User: The target is an anti-sigma factor antagonist from the Bacteroidota/Chlorobiota group.

Target sequence: MMKHSGIKVFRIHNPRATSTIAPEFRTLLIDEINLHPNETIAIDFSKVDYIDSSFIGSLVAAYKEAMPKNVKIKLFGTQERVESTFESTKLYTLFEIYKNFTQLKSKLEE

Starting nanobody, numbered sequentially: QVQLQESGGGLVQAGGSLRLSCAASGSDFSNAFMGWYRQAPGKQREFVAISYLAIDIYAGSVKGRFTISRDNAKNTVYLQMNSLEPEDTAVYYCNVKLGSGEYWGQGTQVTVSA

Computed backbone of the complex, before any changes:
């Protein structure tokens, strides 16, 4: 029987991922990392058209927490403006970024 | 006291859809985690989806087929289940976390026939 991945997908509803949701999002991610080490978290940005430095800080904090727990954080669905921000802040050096969830899942099976 | 009332389960053919509802009462749930777990015969209870503020969290196995949503005015969380497969057959449990409290519904059966 083929085992399905234990991946959890965090979907951000708000088109603007900013200081208004960054603290709660950070808490949710860190709690998941601590509760389920050695697993993968996927973050769905498909509804997000803008991110700010506060939200970026939350992603970086989650990355740092994930490293010693062997948790992989992968992103997908990023729109053009968000992709530009990731390039200018070099977030792509910390995170694998995929076009959609189907692509992300296909790489896990490799 | 917090009470949860689930509804919407039933028998459906593969490829079909169902919408589960869980109405919570007895408190203000706007800052609560509200969502769903499921348990198939002979298996452990597994996470399905949960809604908290502007964030939804899904098990990877249901992402793209299931959509969680909530109506804070009615203290109700919904699970829209599309493209159902026989493997989705389980008792689905509403789960609410509010402050330090955690609450479970009685469960609603979903059966997906080939």
């Amino acid at each position: 029987m083929m085992k399905h991945s234990g991946i959890k997908v965090f979907r951000i509803h708000n088109p603007r991922a900013t200081s208004t949701i960054a603290p709660e999002f950070r808490t949710l991610l860190i709690d998941e990392i601590n509760l389920h080490p050695n697993e993968t978290i996927a973050i769905d940005f498909s509804k997000v058209d803008y991110i700010d430095s506060s939200f970026i800080g939350s992603l970086v904090a989650a990355y740092k927490e994930a490293m010693p727990k062997n948790v992989k954080i992968k992103l997908f669905g990023t729109q053009e403006r968000v992709e530009s921000t990731f390039e200018s802040t070099k977030l792509y050096t910390l995170f694998e970024i995929y076009k959609n969830f189907t692509q992300l899942k296909s790489k896990l099976e490799e | 006291q917090v009470q949860l009332q689930e509804s919407g389960g039933g028998l459906v053919q593969a490829g079909g859809s169902l919408r589960l509802s869980c109405a919570a009462s007895g408190s203000d749930f706007s800052n609560a985690f509200m969502g769903w777990y499921r348990q198939a015969p002979g298996k452990q209870r597994e996470f399905v989806a949960i809604s908290y503020l502007a964030i939804d969290i899904y098990a990877g196995s249901v992402k793209g087929r299931f959509t969680i949503s909530r109506d804070n005015a009615k203290n109700t969380v919904y699970l829209q289940m599309n493209s159902l497969e026989p493997e989705d057959t389980a008792v689905y449990y509403c789960n609410v976390k509010l402050g330090s409290g955690e609450y479970w519904g009685q469960g609603t059966q979903v059966t997906v026939s080939a």

Reply: Every structure and effect on binding described here comes from calculation, not from measurement.

User: The first mutant is A54→S, in the nanobody's CDR2. A54 shares a backbone hydrogen bond with the target's loop residue H13. What happens?

Reply: Predicted affinity is far lower, and no reliable binding pose emerges. Serine could make the same backbone bond, so its hydroxyl may be poorly accommodated here. The starting nanobody remains the working design.

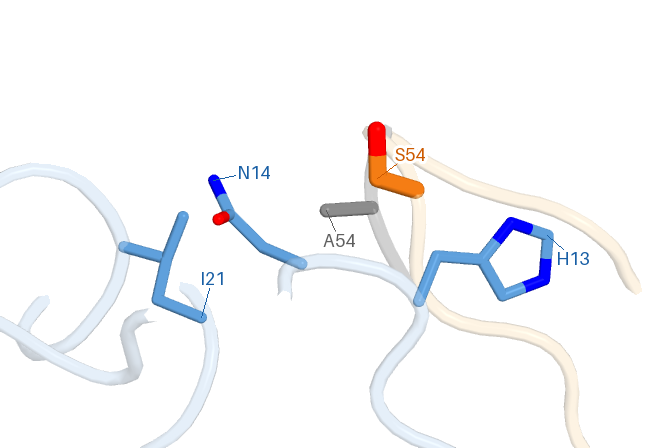
A54→S laid onto the earlier pose near target H13, N14 and I21, with the old side chain gray, the new one orange and target residues blue. Throughout, dashed lines are the polar contacts of just the one model drawn; the text follows the consensus of the predictions, so the two can differ.

User: What about I57→P/A59→L, also in CDR2? I57 rests on the target's strand residues K8 and F10, while A59 grazes its I7.

Reply: This mutant is predicted to bind far more weakly, with no dependable pose. Proline lacks a backbone NH and could disturb the stretch that pairs with the target's strand, though the two mutations are not separated here.

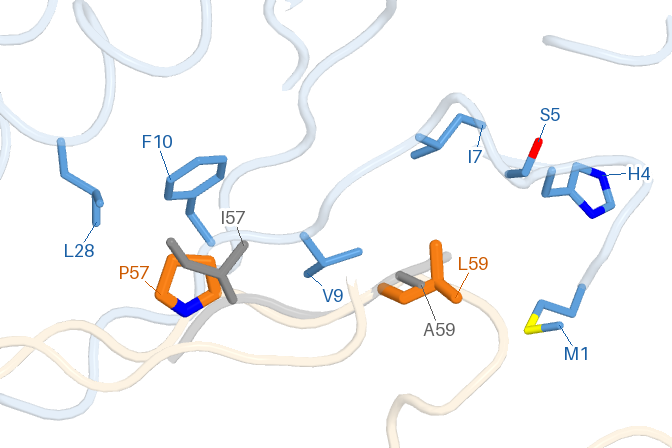
I57→P/A59→L near target S5, I7, V9 and F10.

User: And I55→Q? This CDR2 isoleucine sits against the target's strand residue I12 and helix residues F25 and L28.

Reply: The calculation strongly disfavors it and cannot place the nanobody with confidence. Those target residues form a hydrophobic patch, where a polar amide would probably give up water without finding hydrogen-bond partners.

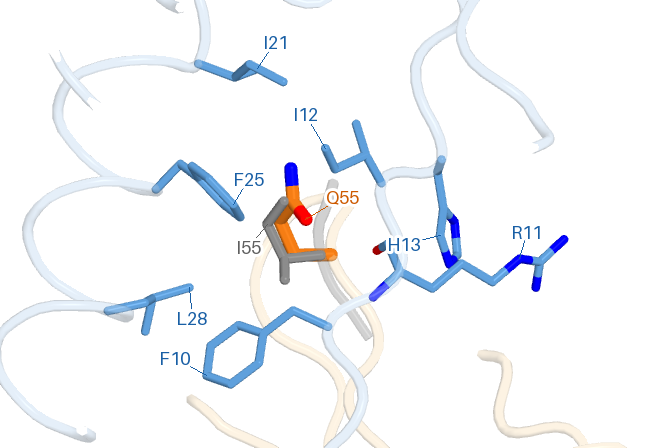
I55→Q laid onto the earlier pose, with target I12, F25 and L28.

User: Next is Y52→K, in CDR2. The tyrosine leans on the target's L28.

Reply: Predicted affinity is higher. K52 lies against E24 on the same target helix and forms a salt bridge with it. That charge pairing, unavailable to tyrosine, is the likely gain. The mutation joins the working design.

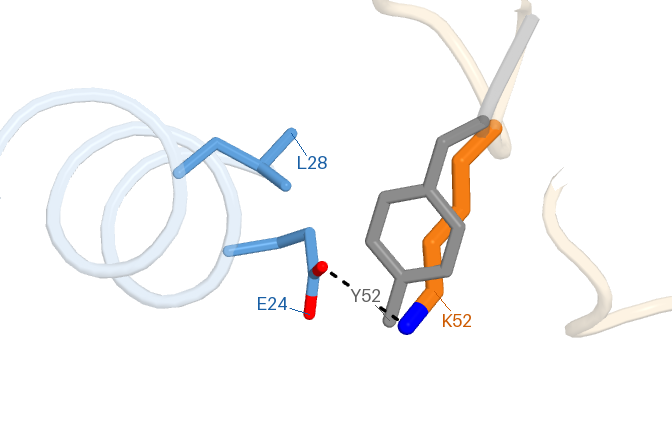
Y52→K beside target E24 and L28.

User: How does I55→W/I57→W fare? I55 contacts the target's I12, F25 and L28, and I57 its K8 and F10.

Reply: It underperforms badly in silico, leaving no trustworthy pose. Tryptophan is hydrophobic but much larger than isoleucine, so one or both rings may be too bulky to fit.

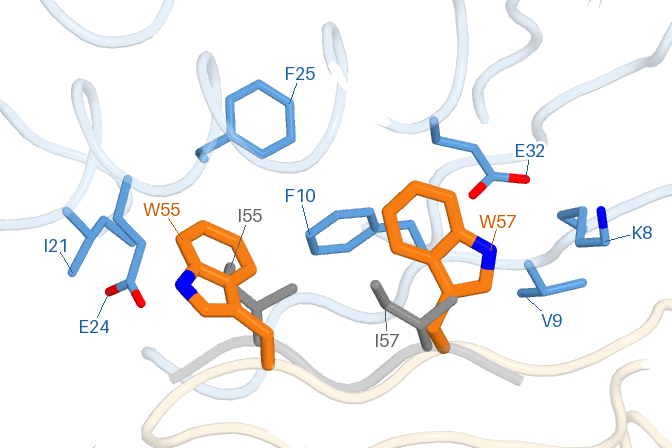
I55→W/I57→W among target K8, F10, I21, E24 and F25.

User: Now Y58→T/A59→L, in CDR2. Y58 pairs its backbone with the target's V9 and lays its ring against R11, and A59 only brushes the target's I7.

Reply: This pair is predicted to bind far more tightly and is carried forward. T58 keeps the backbone bond but leaves R11, which the nanobody's D56 now lies against, and L59 reaches the target's loop at G6. Threonine's preference for strands and leucine's added contact may both help. They apparently outweigh some losses, including I55's contact with target I12 and D56's hydrogen bond to target H13.

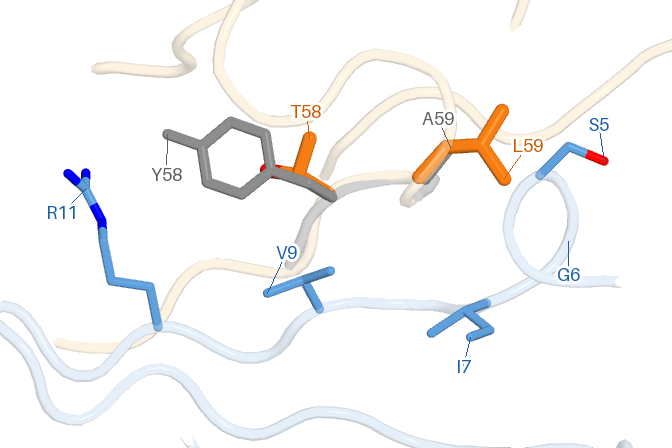
Y58→T/A59→L with target G6, I7, V9 and R11.

User: What does D56→L/L59→D do? D56, in CDR2, holds the target's R11 through a backbone hydrogen bond and a salt bridge, while L59 covers its G6.

Reply: Predicted affinity drops steeply. L56 keeps the backbone bond and touches target R11 and H13, but cannot form the salt bridge. D59 only skims target S5, G6 and I7. Either the lost charge pair or the lost packing could be responsible.

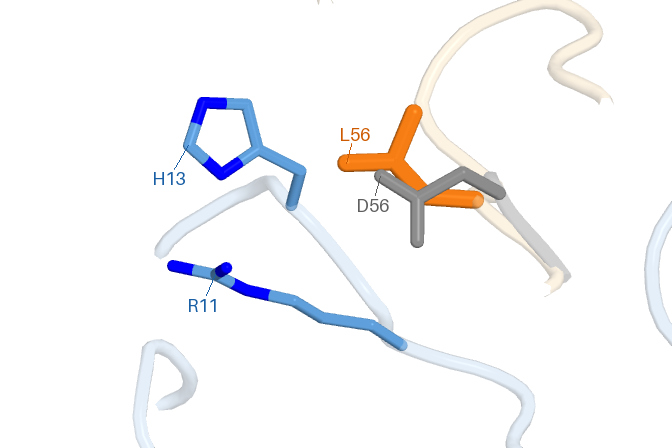
D56→L beside target R11 and H13.

User: And D56→Y alone, replacing that same partner of the target's R11?

Reply: It is predicted to bind far worse. Y56 retains the backbone bond and rests on target H13, but the salt bridge is gone. With no other mutation present, this suggests that position 56 needs a negative charge facing the arginine.

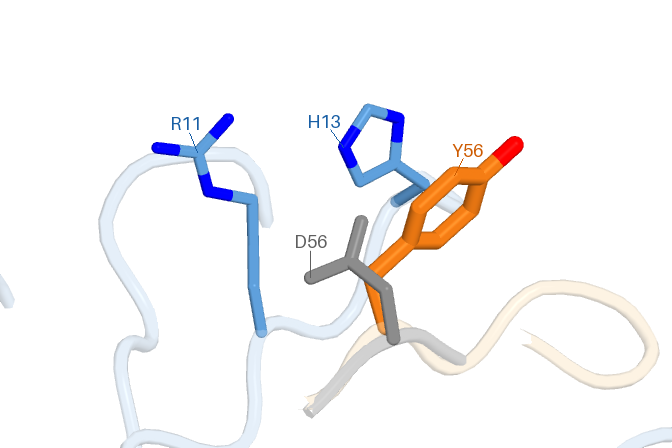
D56→Y beside target R11 and H13.

User: Next comes F33→Y/L53→G. F33, in CDR1, touches the target's L28, and L53, in CDR2, touches its E24.

Reply: The calculation favors this mutant, which becomes the working design. Y33 still meets L28, while G53 has only glancing contact with target H13 and E24. Their neighbors gain: K52 reaches target L28, A54 reaches I21, and I55 regains I12 while leaving E24. Glycine may let CDR2 settle closer, although this pair alone cannot assign the credit.

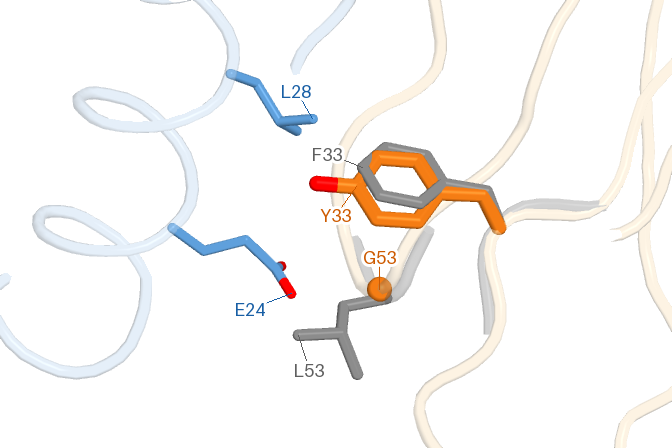
F33→Y/L53→G with target E24 and L28.

User: What about Y33→H/D56→N? Y33 sits on the target's L28, and D56 lies against its R11 and H13, salt-bridged to the arginine.

Reply: Predicted affinity is much lower. H33 still touches L28, and N56 keeps the backbone bond to R11 and the H13 contact, but not the salt bridge. Asparagine has nearly aspartate's shape, so charge again seems to matter, though H33 may share the blame.

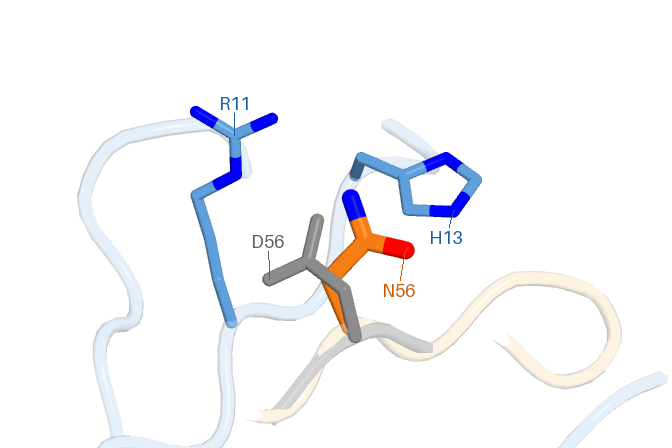
D56→N with target R11 and H13.

User: Suppose leucine returns, with G53→L. The glycine hardly contacts the target's H13 and E24.

Reply: That mutant is predicted to bind more weakly. L53 recovers its contact with E24, but K52 loses target L28 and I55 loses target I12. This isolates a benefit of glycine, probably in letting its neighbors seat well.

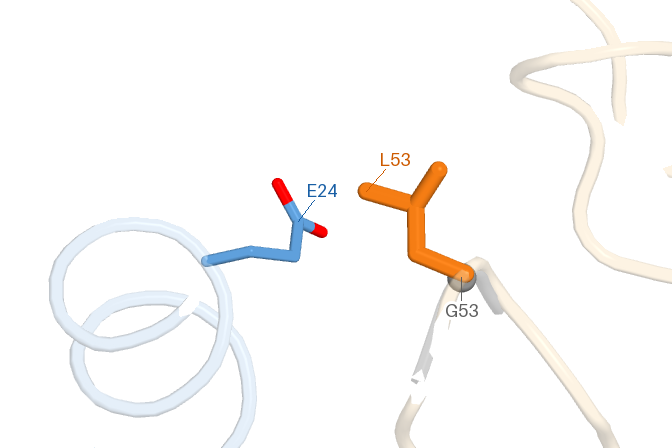
G53→L next to target E24.

User: How about K52→Y/T58→Y, restoring both tyrosines? K52 touches the target's L28 and forms a salt bridge with E24, and T58 pairs with the backbone of its V9.

Reply: It underperforms in silico. Y52 touches both helix residues without a salt bridge, while Y58 keeps the backbone bond and rests on target R11 again. New hydrogen bonds, from A54 to target E24 and D56 to target H13, evidently do not compensate. The lost charge pair is a plausible cause, and position 58 may contribute.

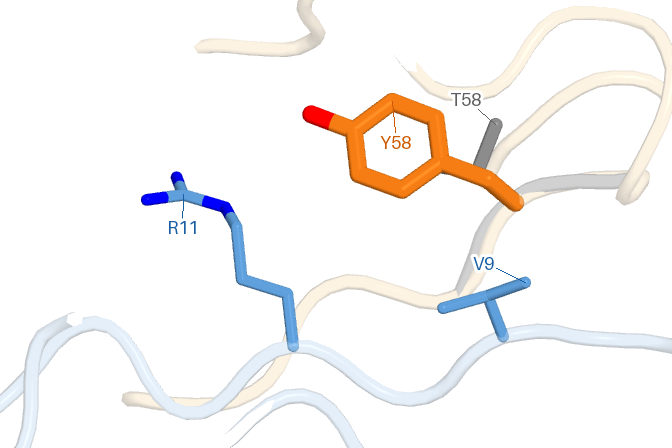
T58→Y with target V9 and R11.

User: And T58→H by itself? The threonine's contact is its backbone bond to the target's V9.

Reply: Predicted affinity is lower. H58 makes the same bond, so the contacts do not explain the difference. A small, beta-branched residue may simply support the strand shape better than a ring does.

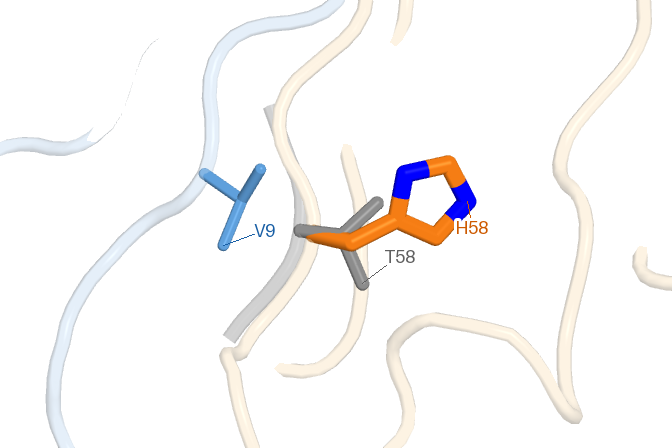
T58→H beside target V9.

User: Then K52→S/I55→T. K52 engages the target's E24 and L28, and I55 its I12, F25 and L28.

Reply: The calculation disfavors this heavily and finds no convincing pose. Serine removes the positive charge, and threonine puts a shorter, more polar side chain at the hydrophobic patch. Both could plausibly hurt.

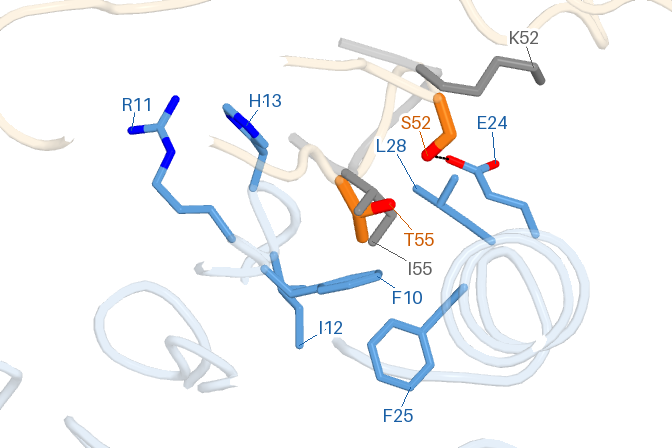
K52→S/I55→T with target I12, E24, F25 and L28.

User: What of D56→Y/L59→F? D56 contacts the target's R11 and H13, and L59 its G6.

Reply: This mutant is predicted to bind far worse, and its placement is uncertain. D56→Y was already strongly disfavored alone, so losing the salt bridge to R11 may be explanation enough. Little can be concluded about F59.

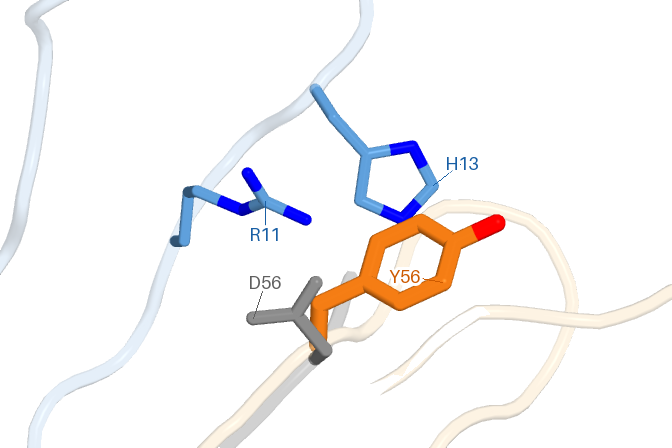
D56→Y laid onto the earlier pose, with target R11 and H13.

User: Next is G53→H/I57→S. G53 lightly brushes the target's H13 and E24, while I57 lies across its K8 and F10.

Reply: Predicted affinity falls sharply. S57 keeps the F10 contact but loses K8. H53, A54 and I55 make backbone hydrogen bonds to target E24, while K52 loses its salt bridge to that residue. A rearranged loop and reduced packing on the strand are both possible causes.

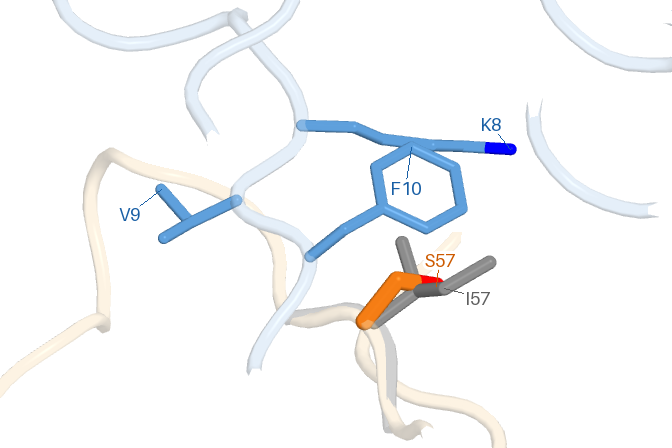
I57→S with target K8, V9 and F10.

User: And I55→S/D56→W? I55 occupies the target's I12, F25 and L28 patch, and D56 pairs with its R11.

Reply: It is predicted to bind much more weakly, in a different pose. S55 hydrogen-bonds to target N14 and touches I21, while W56 pairs its backbone with target H13 instead of R11. Removing the hydrophobic anchor and the charge pair together probably leaves too little to hold the original alignment.

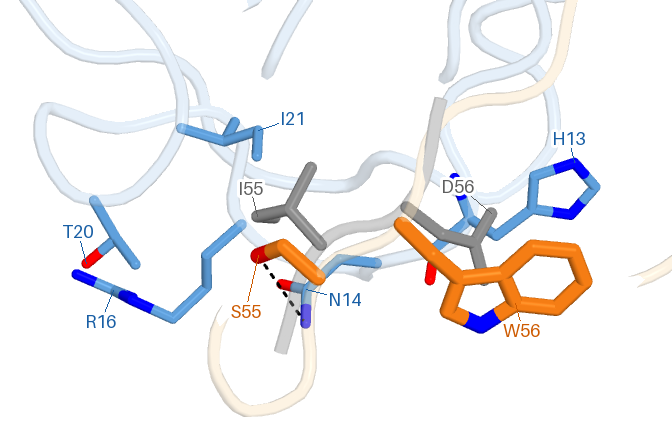
I55→S/D56→W, with the old binder laid onto the new pose, near target H13, N14 and I21.

User: What about I55→Y, at that same patch of target I12, F25 and L28?

Reply: It underperforms by a wide margin in silico. Y55 keeps those contacts, adds target I21 and E24, and hydrogen-bonds to the backbone of I21. However, K52 no longer lies snugly against E24, and A54 loses a hydrogen bond to target H13. The larger ring seems to gain its contacts by displacing its neighbors.

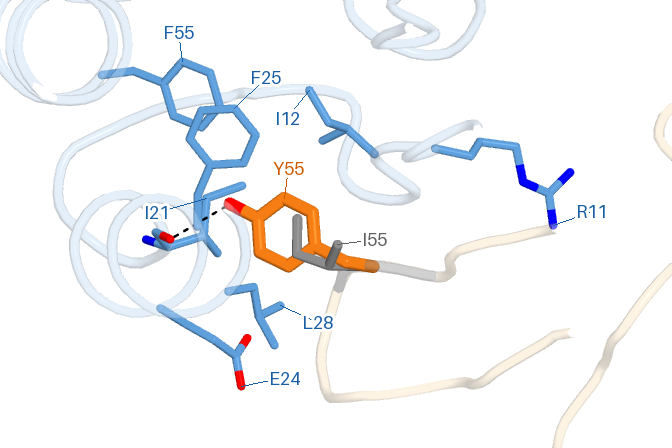
I55→Y among target I12, I21, E24, F25 and L28.

User: Which design comes out best overall?

Reply: The working design carrying F33→Y/Y52→K/L53→G/Y58→T/A59→L. It is predicted to bind far more tightly than the starting nanobody, with a confidently modelled interface.

Final sequence: QVQLQESGGGLVQAGGSLRLSCAASGSDFSNAYMGWYRQAPGKQREFVAISKGAIDITLGSVKGRFTISRDNAKNTVYLQMNSLEPEDTAVYYCNVKLGSGEYWGQGTQVTVSA

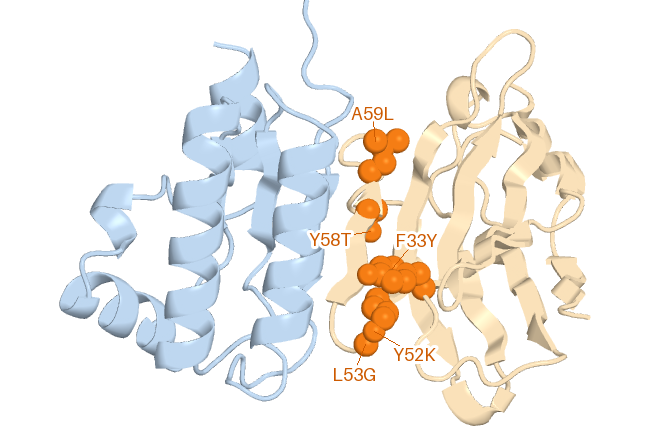
The whole final complex, with the target pale blue, the binder pale orange and side chains that differ from the start as orange spheres.

User: So what does this target want from a binder?

Reply: The predictions favor a CDR2 that runs alongside the target's strand, with the backbones of nanobody A54, D56, T58 and G60 bonded to target H13, R11, V9 and I7, respectively. Isoleucine at 55 suits the target's I12, F25 and L28 patch, and isoleucine at 57 covers its K8 and F10. Charges should be complementary, with aspartate at 56 for target R11 and lysine at 52 for target E24.

Around this core, the calculation prefers glycine at 53, alanine at 54 and threonine at 58. L59 and Y33 touch target G6 and L28, though neither is shown to help on its own. The framework's F47 and K63, never varied, add a contact with target K8 and a salt bridge to target D44.

The predictions argue against polar or bulky aromatic residues at 55, losing the charge at 56, serine at 54, and large side chains at 53. Replacements at 57 also fare poorly, though always alongside another mutation. Extra contacts are not favored when they disturb the ones that anchor the loop.